Mutating a minibinder against peptide deformylase

The target is peptide deformylase from Thermoanaerobacter pseudethanolicus: MAIRYVRKIGDEVLRKKAKPVTEINSHILTILEDMAQTMYLNDGVGLAANQIGVLRRLVVIDVGEGLLELINPEIVYEEGEQVGAEGCLSIPGVVGEVKRPKKVKVKYLDREGKEREIEGEDLLARALCHEIDHLNGVLFIDKAIRFLDEEEKEQVKEV

The starting binder is: NEARELYKKLKKGKISTEEFFRKFLKLLEKKKGNKKIEKLYQEVKKLFEKAGEDYEEQLMALSIAYRKVMNELGMKFFIF

Modelled complex:
């Protein structure tokens, strides 16, 4: 059980495309456990493996509804739109407004290798899009339509 | 507001995990309203009890508990 170092903007690993997981073994499950611990203790609602320097398509999310572990997640449906504030553990001090689908459907494998599908709305949809972008080397600053100043950041901060 | 300031103190090491737990539960007791808060009260207790005496496991449990409660109260988390 280990907390991993969160890679920061400027590190090339954040721009690389993660590879699919082809075998769910104890190594993969250990990475998922470390990712969840890293996310929680850094107060993030999500984390992608790229952010700890692991180029495998792994995502963890908890928007307050319990831990979601996604192996090889893929967005298969998008609907609507929303604009909202995003920050990133890999880009400290920066908050931007990003347009995302209002609702998404994501296919993935759970830790037992079973095919699952989840429908996310609002915050969960935003989290899913944000973390899956990381797997493709895409950062929220690539998509931000504007960045918040210090007063605006203070108003939106949760933690 | 009080919950967020209390949590910041915990993360900075300015209060113990047990002090945060006790004060956080008191804040939940003041939040009359819906049955979900009462359920969360019990979940917070279970999470902290399950962590035992390991400080890092206690911090994990309190982070999870805080997140569940703040989500129910409608506070937003923006860090992904």
């Amino acid at each position: 059980m280990a907390i991993r170092y969160v890679r920061k903007i400027g590190d090339e690993v954040l721009r690389k495309k993660a590879k699919p997981v082809t075998e769910i073994n104890s190594h993969i499950l250990t990475i998922l456990e470390d990712m969840a611990q890293t996310m929680y203790l850094n107060d993030g609602v999500g984390l992608a493996a790229n952010q700890i320097g692991v180029l495998r398509r792994l995502v963890v999310i908890d928007v307050g509804e319990g831990l979601l572990e996604l192996i090889n997640p893929e967005i298969v449906y998008e609907e609507g739109e929303q604009v909202g504030a995003e920050g990133c553990l890999s880009i400290p001090g920066v908050v931007g407004e990003v347009k995302r689908p209002k609702k998404v459907k994501v296919k993935y494998l759970d830790r037992e290798g079973k095919e699952r599908e989840i429908e996310g709305e609002d915050l969960l949809a935003r989290a899913l899009c944000h973390e899956i972008d990381h797997l493709n080397g895409v950062l929220f600053i690539d998509k931000a339509i504007r960045f918040l100043d210090e007063e605006e950041k203070e108003q939106v901060k949760e933690v | 507001n009080e919950a967020r300031e209390l949590y910041k103190k915990l993360k900075k090491g300015k209060i113990s995990t047990e002090e945060f737990f006790r004060k956080f539960l008191k804040l939940l007791e003041k939040k009359k309203g819906n049955k979900k808060i009462e359920k969360l009260y019990q979940e917070v207790k279970k999470l902290f009890e399950k962590a035992g005496e390991d400080y890092e496991e206690q911090l994990m449990a309190l982070s999870i508990a805080y997140r569940k409660v703040m989500n129910e109260l409608g506070m937003k988390f923006f860090i992904f």

All structures and outcomes described here are computed predictions, and none comes from an experiment.

1. What do F78H and I79N do to the starting binder? Result: Predicted affinity is higher, and this mutant becomes the current lead. Both positions, in the binder's C-terminal tail, keep their backbone hydrogen bonds, 78 with target G87 and 79 with target V45. H78 rests against target K157 instead of A85 and V156, while N79 retains only L89 of the isoleucine's packing partners. These positions may depend more on their backbone than on hydrophobic bulk, though neither mutation can be credited alone.

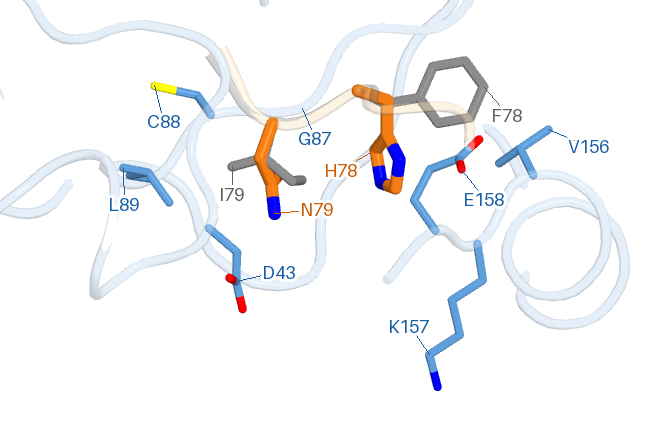
F78H and I79N, with old side chains in gray, new ones in orange and target residues, including G87, L89 and K157, in blue. Each close-up shows one of several predicted models, with close polar atoms joined by dashes; the text goes by what most predictions agree on, which may be fewer bonds.

2. How does the current lead respond to Y7A, K68M and F80L? Result: Predicted affinity is far lower, and the mutant cannot be placed reliably on the target. Binder Y7 and K68 only graze the target in the lead, whereas F80 fills a pocket formed by target V45, E86, L123, R126, A127 and H130. Losing that ring is the likeliest cause.

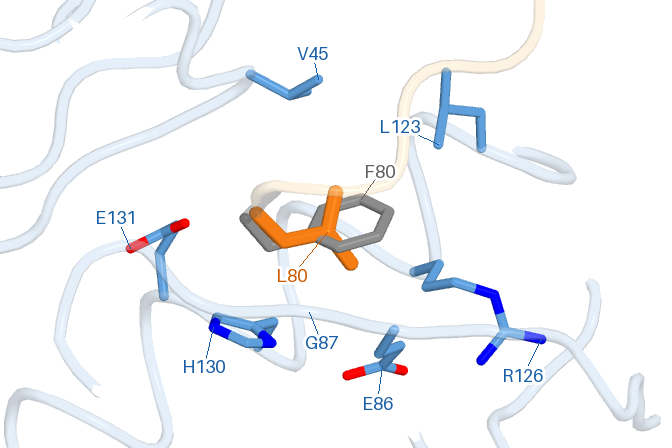
F80L with target V45, L123, R126 and H130.

3. What happens with E57Y and I64L, both in the binder's fourth helix? Result: The pair is predicted to destabilize the complex greatly, leaving no dependable binding mode. In the lead, E57 has no lasting target contact and I64 lies against target Y40 and L67. Leucine's different branching may fit that surface poorly, but the contacts do not readily explain so large a loss.

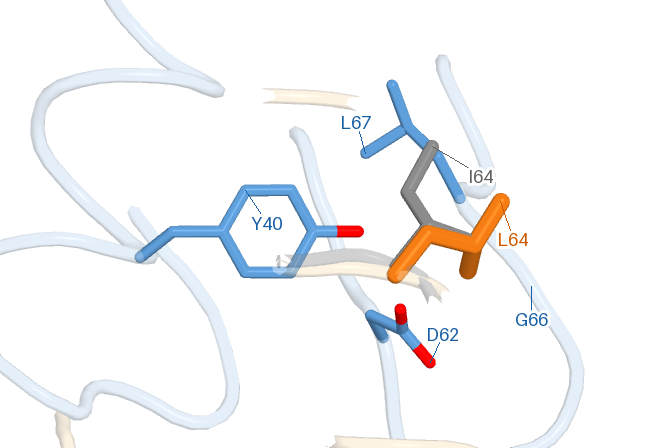
I64L, laid onto the lead's pose, with target Y40 and L67.

4. Can lysine serve at two helix positions, as E56K and R67K? Result: Predicted affinity drops sharply, and the binder's position becomes uncertain. The lead's E56 hydrogen-bonds to the backbone of target M1. Its R67 lies along target Y40, D62 and G64 and bonds to the backbones of G44 and D62. Lysine keeps arginine's charge but lacks its flat, branched hydrogen-bonding head, so it probably cannot form the same bridge. The charge reversal at 56 may also contribute.

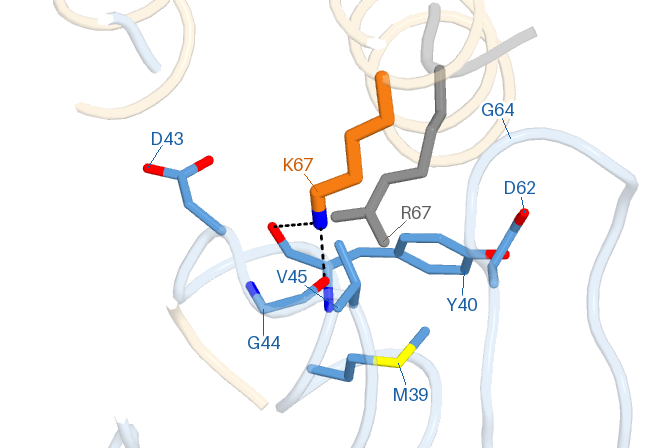
R67K with target Y40, G44, D62 and G64.

5. What follows from I64V, F77Y and F80T? Result: The complex is predicted to be much less stable. V64 still meets target Y40 but loses L67, and Y77 keeps the contact with target V45. T80 hydrogen-bonds to target H130 and the G87 backbone, yet no longer reaches E86, L123 or R126. Polar bonds seem a poor exchange for a filled pocket.

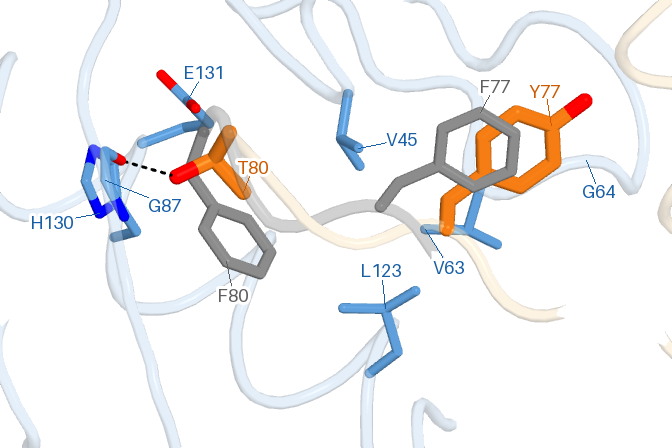
F80T and F77Y with target V45, G87, L123 and H130.

6. How does a mutant with M75W and F80Q fare? Result: Its predicted affinity is far below the lead's. W75 loses methionine's faint contact with target E158 and V159. Q80 hydrogen-bonds to target H130, but its packing shrinks to V45 and H130, and the backbone bond with target G87 disappears. This again suggests that a polar side chain cannot stand in for the phenyl ring.

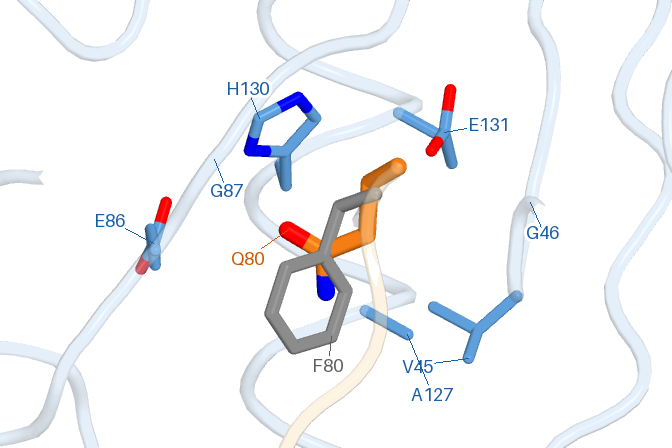
F80Q with target V45, G87, A127 and H130.

7. What is the effect of M60I, N71Y and H78G together? Result: They are predicted to stabilize the complex greatly, and this mutant, which retains I79N, becomes the current lead. Where N71 touches only target G64, Y71 spreads across V63, G64, E65 and L123 and hydrogen-bonds to E65. I60 keeps target Q37 and Y40 and trades A36 for L41. G78 gives up target K157 but preserves the backbone bond with G87. The binder also shifts, and its R4 gains a salt bridge with target E154, although it now sits near the like-charged K157. The broad tyrosine contact and a more flexible tail are plausible contributors, but their shares cannot be separated.

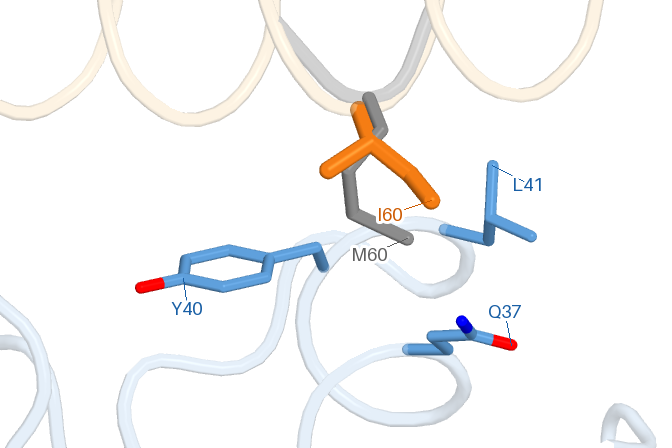
M60I, with the old binder laid onto the new pose, beside target Q37, Y40 and L41.

8. What do R67N, K68L and F77H do to this lead? Result: Predicted affinity is much lower, and no reliable arrangement emerges. In the lead, K68 is peripheral, R67 bridges the backbones of target G44 and D62, and F77 now nestles among target A85, E86, G87, V95, V156 and K157. Asparagine is probably too short for the bridge, and histidine may be too polar for that niche.

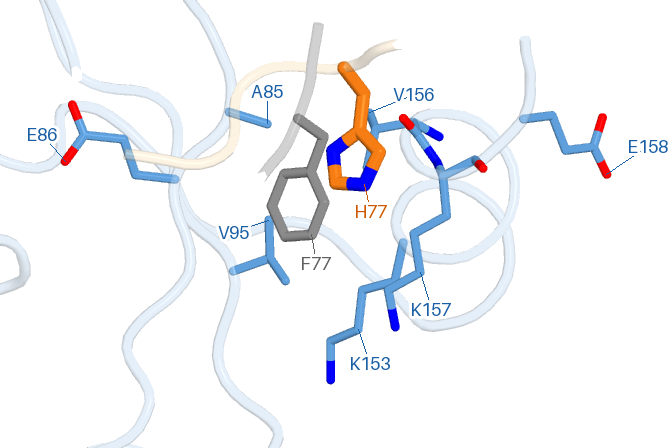
F77H, laid onto the lead's pose, with target A85, V95, V156 and K157.

9. What if L59W is paired with F80S? Result: A large destabilization is predicted. W59 touches target L41 just as leucine does, but S80 has no persistent target contact, giving up the pocket and the backbone-mediated bonds to target Q51 and G87. The binder moves, and its R4 loses the salt bridge with target E154. The missing ring seems the main cost.

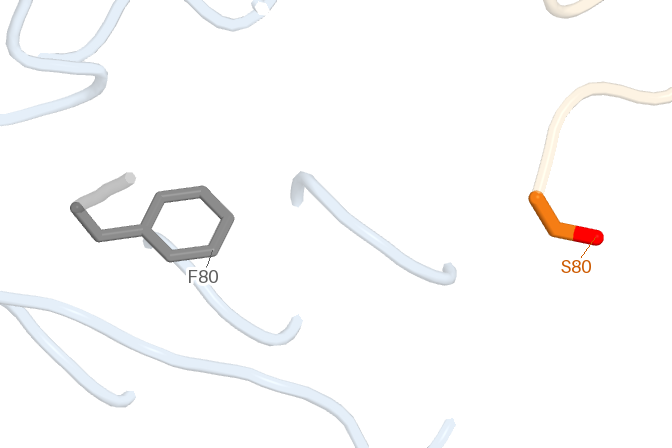
F80S, with no target residue near enough to be drawn.

10. How do K76L and F77D affect the complex? Result: They are predicted to destabilize it severely. L76 settles against target V63 and L123, where lysine only brushes L123. D77, however, merely skims the target in place of phenylalanine's extensive packing, and binder R4 loses target E154 and K157. A small, charged side chain probably suits the partly hydrophobic niche poorly.

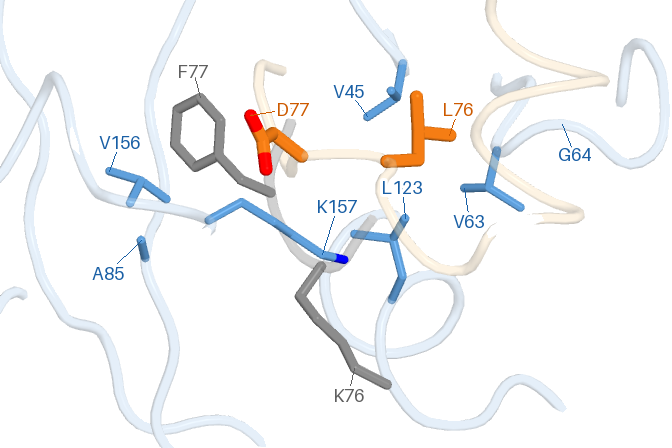
F77D and K76L with target V63, A85, L123 and V156.

11. What comes of Y71K with K76P? Result: Predicted affinity falls steeply. K71 forms a salt bridge with target E65 but lacks tyrosine's contacts with V63 and L123. P76 touches target V159, and binder R4 and K8 both lose their salt bridges with target E154. The new charge pair may not repay the lost ring, and proline may also constrain the tail.

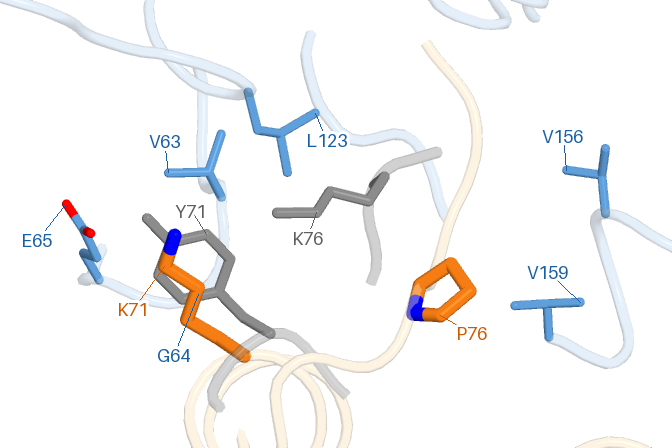
Y71K and K76P with target V63, E65, L123 and V159.

12. And if K76L is combined with N34S? Result: This mutant has far lower predicted affinity than the lead. Position 34 makes no lasting target contact before or after. L76 gains packing with target V45, V63 and L123, while binder R4 exchanges its salt bridge with target E154 for contacts at K157 and E158, and binder M70 leaves target V159. Leucine may disturb the surrounding interface, though an effect of N34S on the binder's fold cannot be excluded.

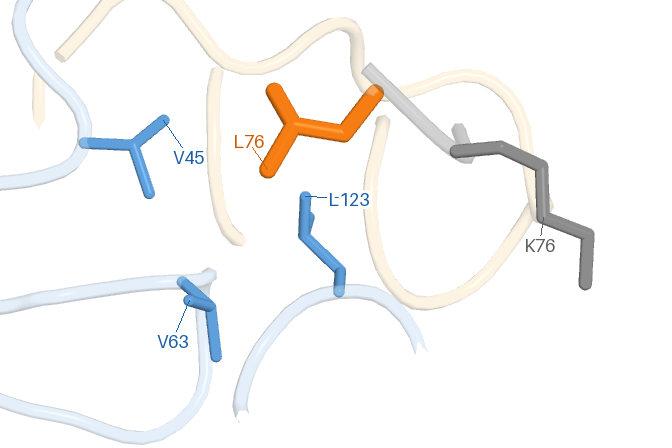
K76L, with the old binder laid onto the new pose, beside target V45, V63 and L123.

13. What do the alanine mutations N1A and L59A bring? Result: They are predicted to weaken binding greatly. The backbone of A1 gains a hydrogen bond to target E158, but A59 scarcely reaches target L41. Binder K11 loses contacts with target L41 and D43, and binder Y71 loses target L123. L59 may help seat the helix, although these modest changes only partly explain the drop.

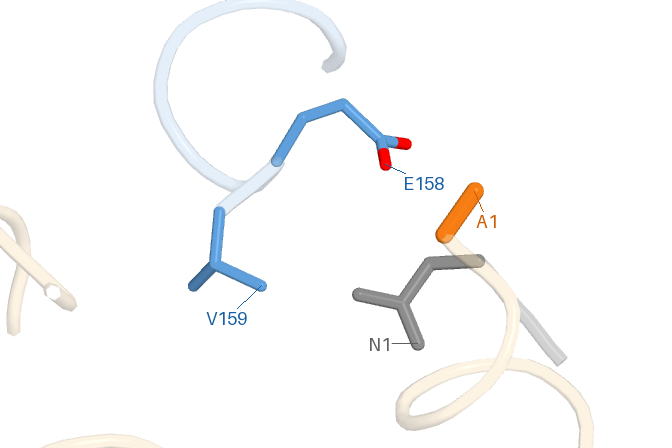
N1A with target E158 and V159.

14. How does the lead take K68R, L73E and F80W? Result: The modelled complex is much less stable. R68 stays peripheral, and E73 loses leucine's contact with target V159. W80 still occupies the pocket, but its backbone bonds to target L89 instead of Q51 and G87, and the binder's salt bridges with target E154 vanish. The larger ring may displace the tail, with L73E possibly adding to the cost.

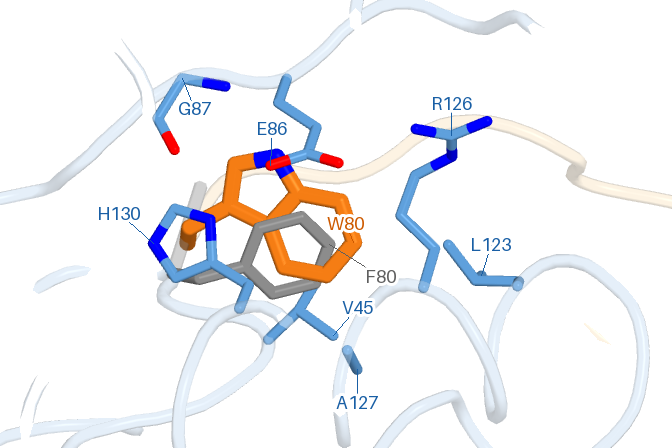
F80W with target V45, E86, R126 and H130.

15. What happens when the tail carries F77Y, G78Q and F80H? Result: Predicted affinity is far lower. None of the mutated residues holds a steady contact, so the packing of both phenylalanines goes, along with the backbone bonds to target G87. Tyrosine and histidine are aromatic too, but their polar groups may be unwelcome here, or glutamine may disfavor a bend that glycine allows.

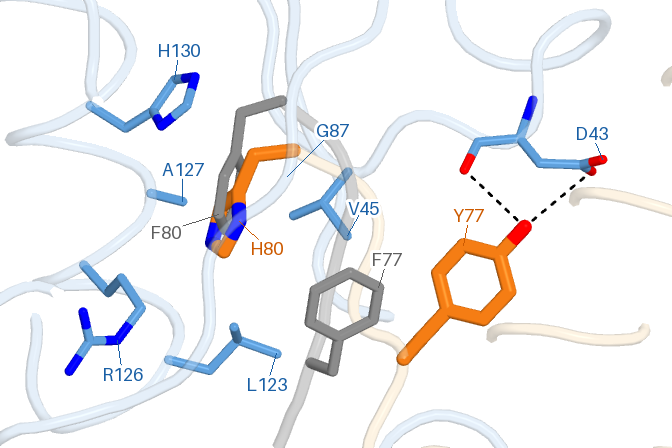
F80H and F77Y with target V45, G87, L123 and H130.

16. What is the outcome of L59P, R67Y and F80W? Result: Strong destabilization is predicted, with no trustworthy placement of the binder. The lead uses these positions to engage target L41, the G44 and D62 backbones, and the pocket beside H130. Proline tends to break helices, tyrosine cannot copy arginine's hydrogen bonds, and tryptophan needs more room, so any of them could be responsible.

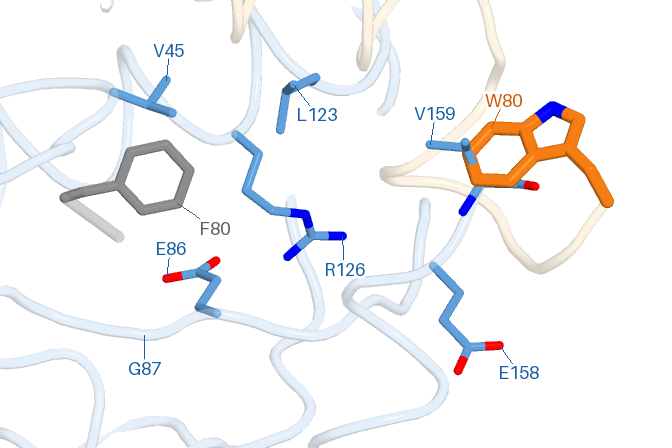
F80W, laid onto the lead's pose, with target V45, E86, L123 and R126.

17. How do the aromatic mutations K68W, G74W and M75F perform? Result: Computed affinity is much lower, and the binding mode is unresolved. In the lead, K68 and G74 make only glancing contact, while M75 lies against target K157 and V159. Large rings may crowd this edge, and replacing glycine may strain the turn from helix to tail.

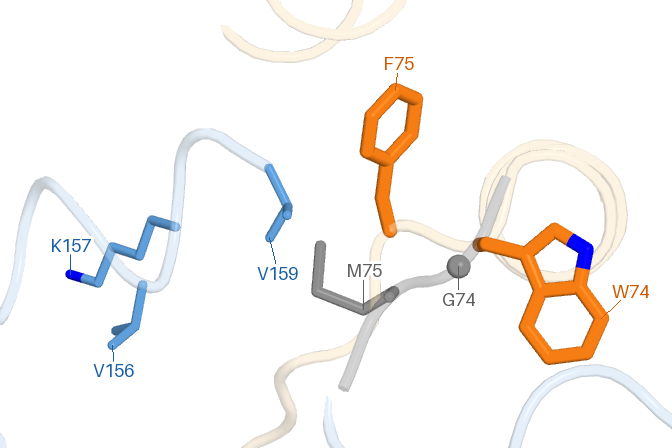
M75F and G74W with target V156, K157 and V159.

18. What changes with S63K, G78R and N79L? Result: The set is predicted to destabilize the complex markedly. K63 trades serine's hydrogen bond to the backbone of target Y40 for a salt bridge with D43. R78 touches target V156 but loses the G87 bond. The binder shifts, and L79 abandons its backbone bond with target V45 to enter the pocket that F80 fills in the lead. The tail appears to slip out of register.

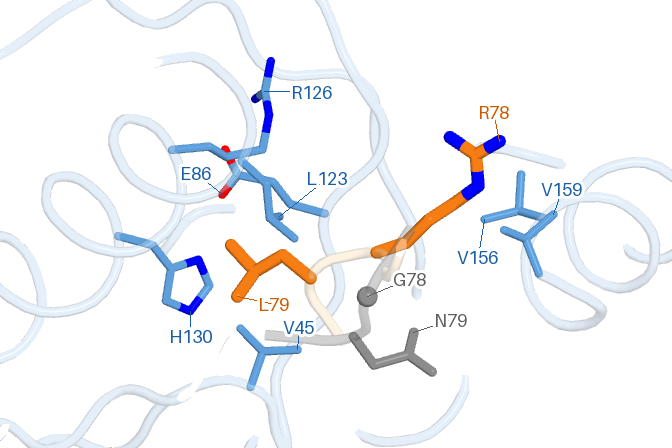
N79L and G78R, with the old binder laid onto the new pose, beside target V45, H130 and V156.

19. What about G78F, N79G and F80I? Result: Predicted affinity declines by a wide margin. F78 meets target V156 but loses the backbone bond with G87, and G79 loses the one with target V45. I80 stays in the pocket without reaching target E86 or L123. Weaker backbone pairing and a less complete fit probably both matter.

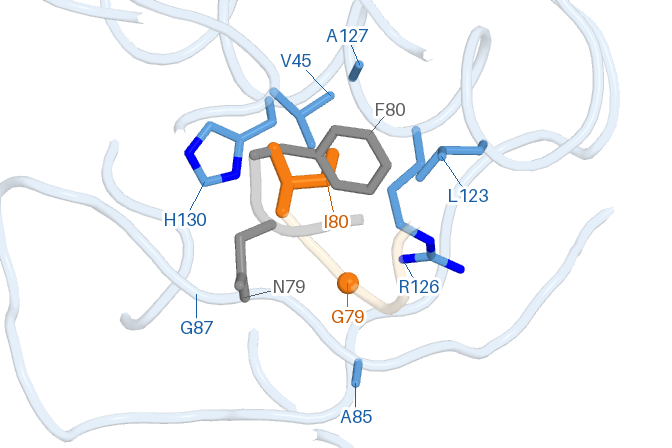
F80I and N79G, with the old binder laid onto the new pose, beside target V45, G87, R126 and H130.

The best design overall is mutant 7, whose predicted affinity is far higher than the starting binder's. It carries M60I, N71Y, F78G (by way of histidine) and I79N: NEARELYKKLKKGKISTEEFFRKFLKLLEKKKGNKKIEKLYQEVKKLFEKAGEDYEEQLIALSIAYRKVMYELGMKFGNF

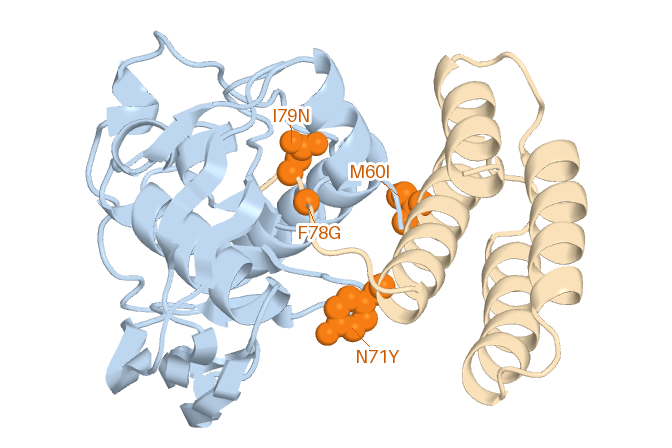
The whole final complex, with the target in pale blue, the binder in pale orange and side chains that differ from the start as orange spheres.

What does this target want from a binder? Since every mutant combines mutations, preferences at single positions are inferences. The predictions favor a tail with phenylalanine at 80, in the pocket of target V45, L123, R126, A127 and H130, and another at 77, against target A85, V95 and V156. Between them, binder G78 and N79 pair their backbones with target G87 and V45 without needing hydrophobic bulk.

Along the binder's fourth helix, the predictions favor arginine at 67 to bridge the backbones of target G44 and D62, tyrosine at 71 to cover target V63 to E65 and L123, and aliphatic side chains at 59, 60 and 64 around target Y40 and L41. Positive residues at binder positions 4 and 8 complement target E154.

The predictions argue against making position 80 smaller, larger or more polar, adding polarity at 77, replacing R67, or putting proline or bulky rings at the helix and turn positions tried. A new hydrogen bond, salt bridge or hydrophobic contact is not expected to improve affinity when it comes at the expense of these anchors.